The target is a VapC family toxin of a type II toxin-antitoxin system from an unclassified Rhizobium.

Target sequence: MIVVPDASVFNKLFLDEPDRQHAVALFEHCSEAEIDLVAPDILRYEVMSVAMRFGIPFAFVYHILDIQRSAGLRLLEPSLKVLQRAETIATSGHEKSGYPDLHDSIYHALALELNGIFVTADHRHFAKAKAFGAMTLLEDWRDALGLTQR

Starting minibinder sequence: MDELRREFFEALDELLEEIFEEYDERFPGRRLSPERREEYRRQFDENGAVGFRRFRRARRRGENYVFPFLRRRR

Predicted structure:
Amino acid sequence: MIVVPDASVFNKLFLDEPDRQHAVALFEHCSEAEIDLVAPDILRYEVMSVAMRFGIPFAFVYHILDIQRSAGLRLLEPSLKVLQRAETIATSGHEKSGYPDLHDSIYHALALELNGIFVTADHRHFAKAKAFGAMTLLEDWRDALGLTQR
Amino acid sequence: MDELRREFFEALDELLEEIFEEYDERFPGRRLSPERREEYRRQFDENGAVGFRRFRRARRRGENYVFPFLRRRR
């Protein structure tokens, strides 16, 4: 199984946000279960952009990312096929209601091409692009991975 | 077993202290408050726990896996 977390999810590993426990649990589960965590290489720079905005040392978030990469997270360069699918997602909107963000659409497209699951905390992208499938909100990650049996 | 975990997190703590020291040297007017340092330490430890699971599993399998920051200590 392949899971594709975006920056909205990854950033919860180093930001004090209300739903951060979901992201920590997701990464812990994937490490323990040896589930492939994959993201496009733009994640690296989106993390740095957030660090800049919040006044967090670049070395701190760099090493958070390095720890997760050492734990199994893979950063990939998107292929032309992935980028073309992202183009389709990002142009699927409407001028009045808005278009899916290109960066989010690249993560989503990568998950579709890999037959994986895109995990996002961005409710706006979810609402705009849910028809393309292969996507879950972070809060629902256990359901999406089939872990809700009790 | 507990010694492996202790070694891993001691190395992680040393790395974090180096990060703070280098930051303070580069930006002397922007020293991180004790409260922010403690928050970053908690977050670093959480991420370290994820990494330690991978490290421990590799050692149990007899694999010679070494986290990059552990190489700096040896």

All structures and effects on binding described here are computed estimates, presumably reasonable but not measured.

The first variant combines N47→F and R57→K in the binder's second helix. In the starting design, which serves as the baseline, N47 hydrogen-bonds to the target's Q68 and L13 backbone and rests against I64, while R57 bonds to the target's S31 backbone and pairs with E34. The predicted outcome is a large loss of binding. F47 lies among target L13, I64, I67 and Q68, and K57 turns to target E32. A phenyl ring cannot replace the amide's hydrogen bonds, which may explain the loss, although either edit could contribute.

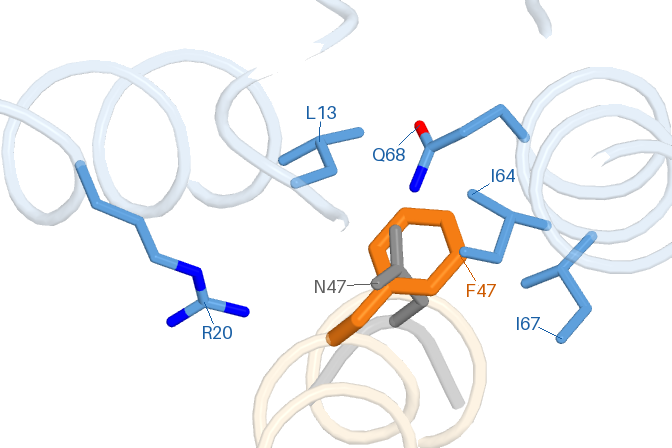
N47→F beside target L13, I64, I67 and Q68, with the old side chain in gray, the new one in orange and target residues in blue. Each close-up shows one of several predicted models, with close polar atoms joined by dashes; only those that persist from model to model count as bonds in the text.

The edit E46→K, in the same helix, replaces a glutamate that forms a salt bridge with target R20. With it, the binder is expected to hold the target far less firmly. The lysine stays near R20, so an attraction presumably becomes a repulsion.

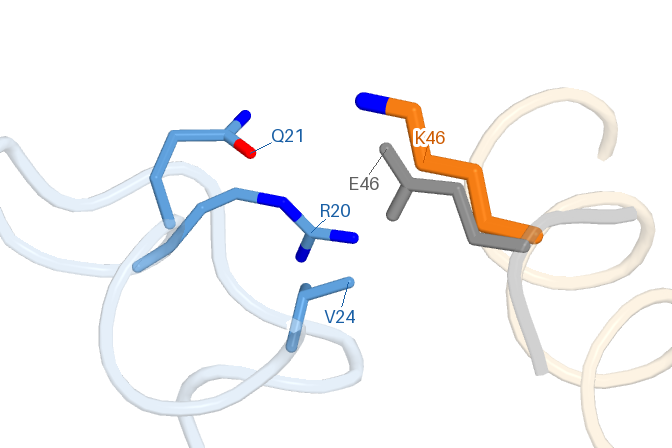
E46→K with target R20, Q21 and V24.

The next variant pairs E39→Y with V50→L. Binder E39 sits near the similarly charged target D16, and V50 touches target E28. Under these edits, modelled affinity goes down. Y39 hydrogen-bonds to the backbone of target L15 and D16, and L50 still meets E28, but other contacts lapse, including that of binder F67 with target I67. The larger side chains may disturb the fit enough to outweigh any relief of repulsion.

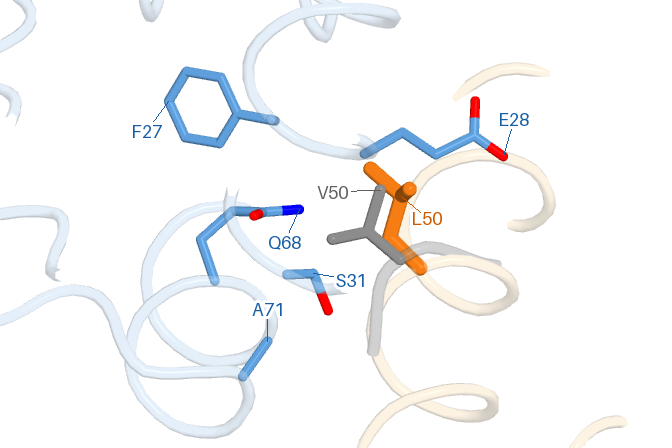
V50→L with target F27, E28, S31, Q68 and A71.

The edit Y40→L changes a second-helix tyrosine that lies against target I56, P57 and F60. For this variant, predicted affinity improves, and it becomes the baseline. L40 keeps I56 and F60 but no longer reaches P57. A smaller, fully nonpolar side chain may sit more comfortably on this hydrophobic patch, though the contacts alone do not explain the gain.

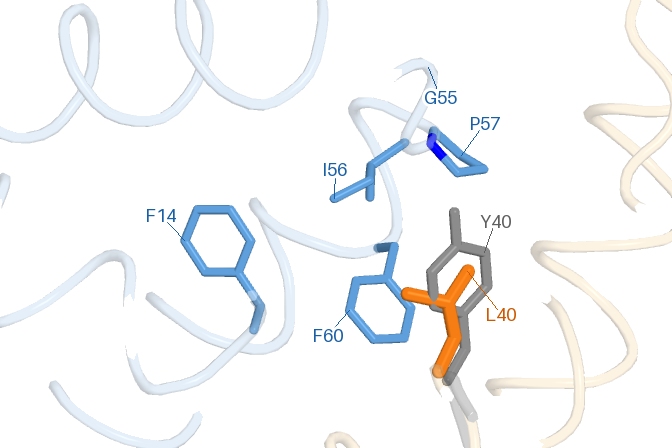
Y40→L with target F14, I56, P57 and F60.

Q43→M and Y65→K are then made together. Binder Q43, in the second helix, touches target F14, while Y65, in the following loop, rests on target S70 and bonds to its backbone. Introducing the pair is predicted to raise binding, and both edits join the baseline. M43 extends across target F14, L15, D16 and R20, and K65 preserves the interactions with S70. Elsewhere, binder P68 meets target D66 and binder L40 leaves target I56. The broader reach of the flexible, nonpolar methionine is a plausible cause, but its share cannot be separated from that of K65.

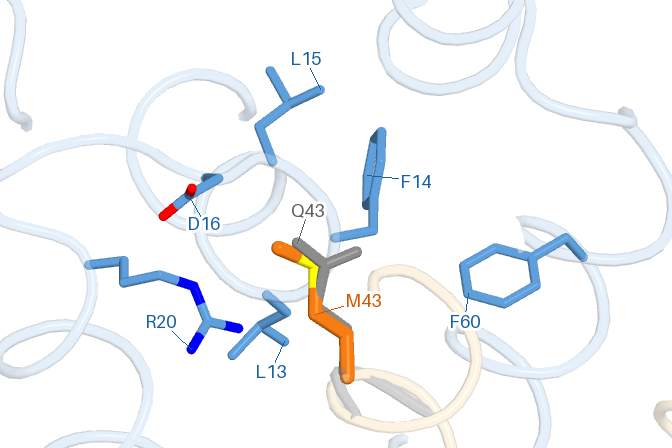
Q43→M with target F14, L15, D16 and R20.

The variant with N47→L and F67→A alters the asparagine bonded to target L13 and Q68, along with a loop phenylalanine that leans on target S70. The computed outcome is a large loss of binding. L47 touches target L13 and I64 without hydrogen bonds, A67 makes no lasting contact, and binder K65 also loses S70. As with F47, a nonpolar group seems a poor substitute for the amide, though the loosened loop may matter as well.

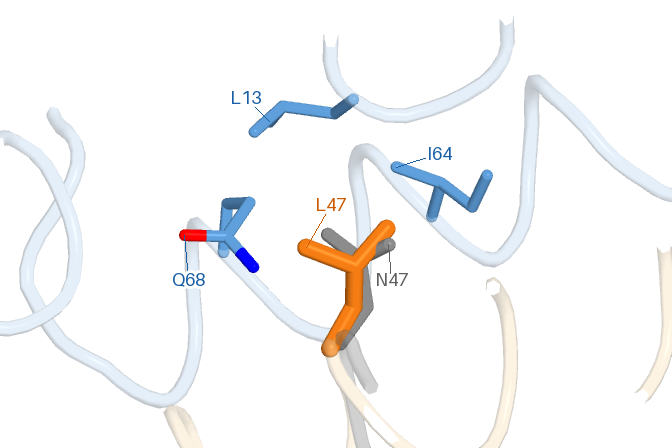
N47→L with target L13, I64 and Q68.

F44→M and E46→D both fall in the second helix, where F44 lies against target F60, H63 and I64 and E46 pairs with target R20. With these edits, the binder is predicted to hold the target about as firmly, and the baseline is retained. M44 keeps F60 and I64, and D46 keeps the salt bridge. Each replacement apparently preserves the chemistry that matters, hydrophobic bulk in one case and negative charge in the other.

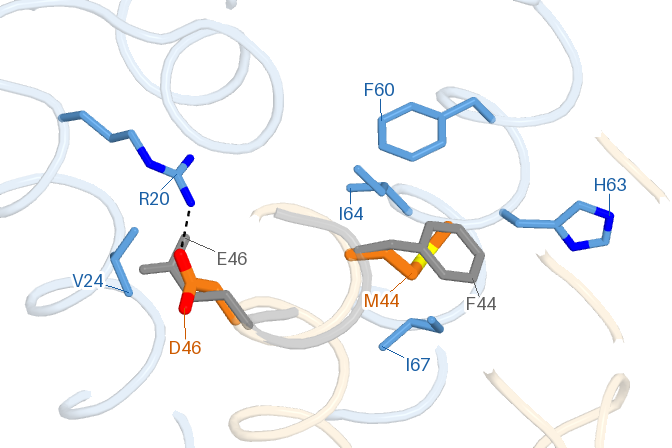
F44→M and E46→D with target R20, F60, H63 and I64.

Early in the second helix, R36→K replaces an arginine that hydrogen-bonds to the backbone of target F54. Under this edit, computed affinity holds roughly steady, and R36 stays in the baseline. K36 finds no stable partner, which suggests that the original bond contributes little.

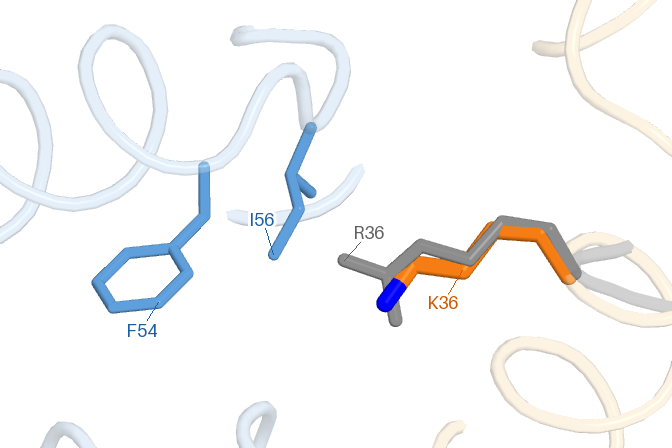
R36→K with target F54 and I56.

In the third helix, P68→R changes a proline that touches target D66. For this variant, predicted affinity is essentially unchanged, and the edit is not kept. R68 forms a salt bridge with D66 and a hydrogen bond with target Y62. The cost of desolvating and ordering a long charged side chain may cancel their benefit.

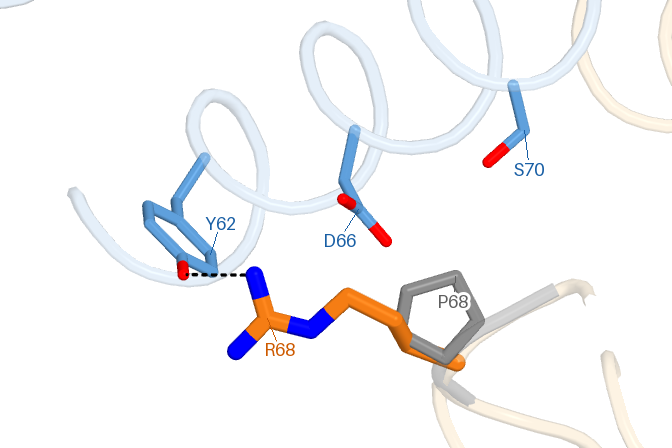
P68→R with target Y62, D66 and S70.

E46→K is now made on the current baseline, where the glutamate still pairs with target R20. Introducing it is expected to lower binding sharply. K46 again puts a positive charge beside R20, and binder M43 loses its contact with that arginine. The same result in two backgrounds strengthens the case for charge repulsion.

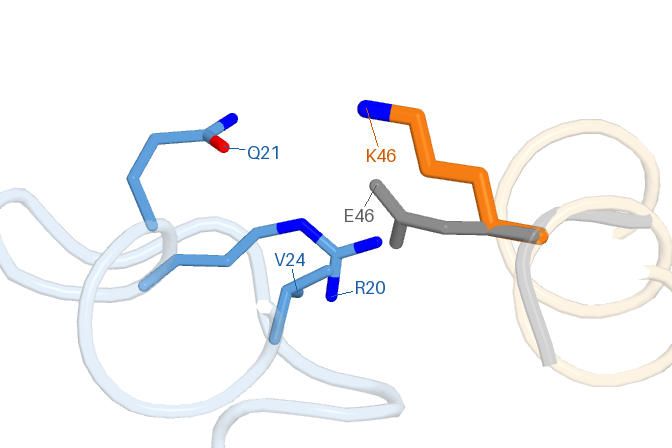
E46→K beside target R20, Q21 and V24.

Another variant combines Y23→I, in the first helix, with the reversion L40→Y. Binder Y23 rests on target P57, and L40 on target F60. The predicted outcome is a loss of binding. Both new residues touch P57 and Y40 keeps F60, but binder I19 loses F60 and binder L32 loses P57. Tyrosine at position 40 may crowd its neighbours, consistent with the earlier preference for leucine, although I23 could also contribute.

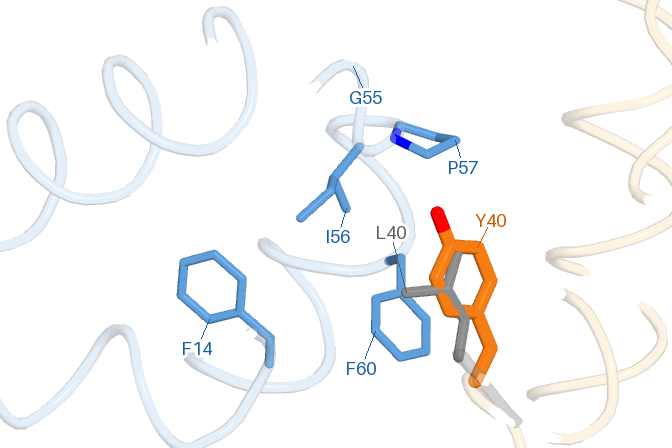
L40→Y with target F14, I56, P57 and F60.

P68→H returns to the proline that lies against target D66. With this edit, the modelled binder holds the target about as firmly, and the baseline stands. H68 touches and hydrogen-bonds to D66, while binder R57 loses its salt bridge with target E34. As with arginine, an added polar interaction here seems to bring no net benefit.

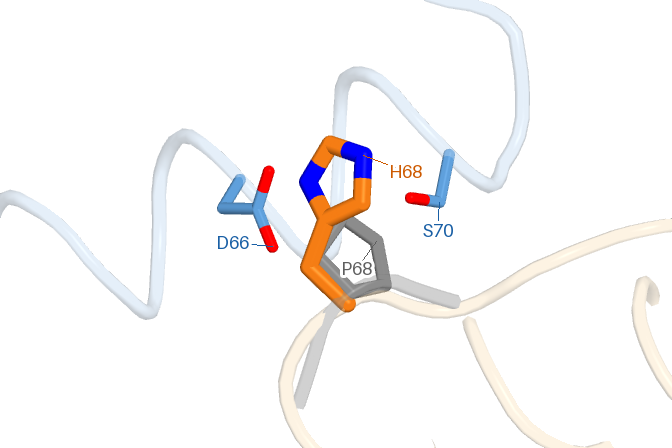
P68→H with target D66 and S70.

V50→Y replaces the second-helix valine that meets target E28. Under this edit, predicted affinity goes down. Y50 lies against target V24 instead, and binder R53 and R57 each lose an interaction with target E32. The ring is probably too large for the valine's place, a reading that also fits the variant containing L50.

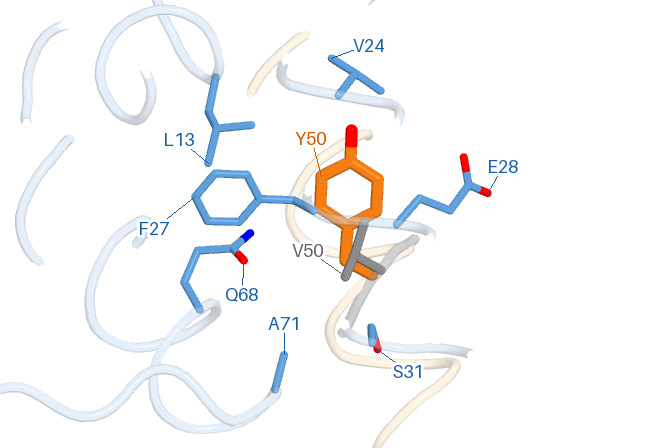
V50→Y with target V24, F27, E28 and S31.

E46→R puts arginine in place of the acidic partner of target R20. For this variant, computed affinity declines, though less steeply than with lysine. R46 remains near R20 but also touches target V24 and forms a salt bridge with target E28, which may partly offset the repulsion.

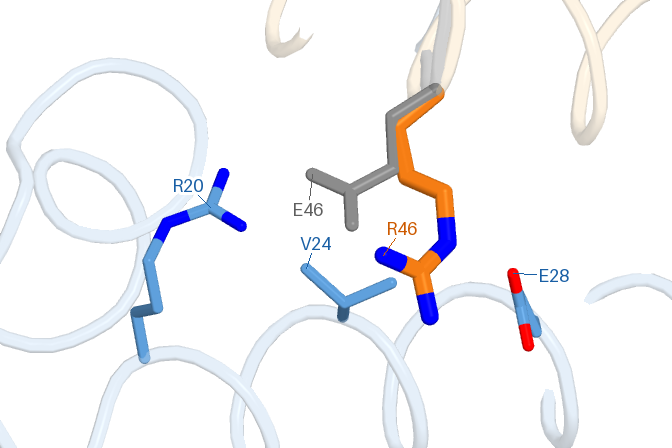
E46→R with target R20, V24 and E28.

G48→Q adds a side chain to a second-helix glycine that only grazes target I67. Introducing it is predicted to lower binding greatly. Q48 settles against I67, while the adjacent binder N47 loses its contact with target I64 and its hydrogen bond to target Q68. Glycine probably allows the close approach on which those interactions depend.

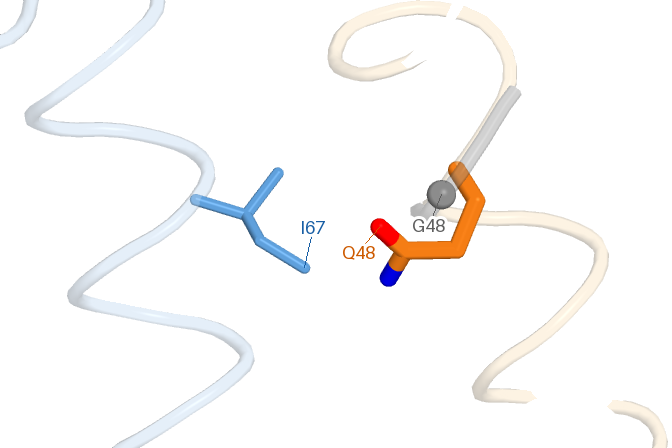
G48→Q with target I67.

F44→K and V50→G change the binder residues that meet, respectively, the target's F60, H63 and I64 patch and its E28. The predicted outcome is a large loss of binding. The binder shifts on the target, K44 only brushes F60, and G50 has no persistent contact. A charge facing a largely hydrophobic surface and the removal of the valine's packing are both plausible causes, which this variant cannot distinguish.

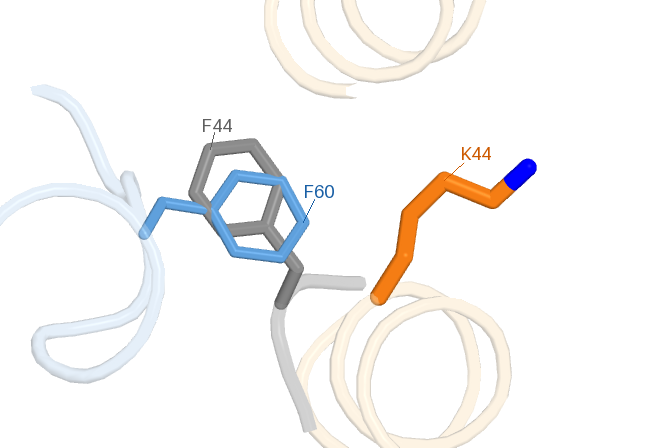
F44→K with target F60, the old binder superimposed on the new pose.

The best design overall carries Y40→L, Q43→M and Y65→K. It is predicted to bind better than the starting design, and its interface is modelled with confidence.

Final sequence: MDELRREFFEALDELLEEIFEEYDERFPGRRLSPERREELRRMFDENGAVGFRRFRRARRRGENKVFPFLRRRR

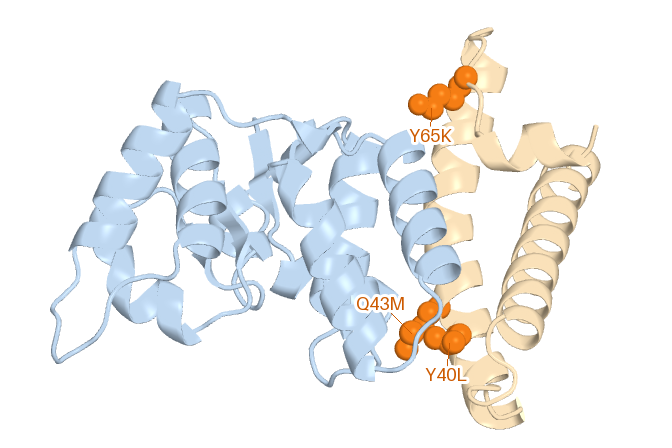
The whole final complex, with the target in pale blue, the binder in pale orange and the side chains from Y40→L, Q43→M and Y65→K as orange spheres.

The predictions favor a binder that covers the target surface around P57, F60, H63 and I64 with largely nonpolar side chains, supplied by L15, L16, I19 and Y23 of the first helix and L40 and F44 of the second. Leucine is preferred to tyrosine at binder position 40, and methionine appears tolerated at 44. Methionine at 43 and lysine at 65 are favored as a pair, their separate effects being unknown.

Beside this patch, the predictions favor an acidic residue at binder position 46 facing target R20, glycine at 48, a compact side chain such as valine at 50 and, on the evidence of paired edits only, a hydrogen-bonding asparagine at 47. Binder R53, R57 and R61 complement the target's acidic E28, E32 and E34, though none is tested alone, while positions 36 and 68 accept the edits tried without benefit. The changes to avoid are a positive charge at 46, added bulk at 48 or 50, and probably a charge at 44 or a nonpolar residue at 47.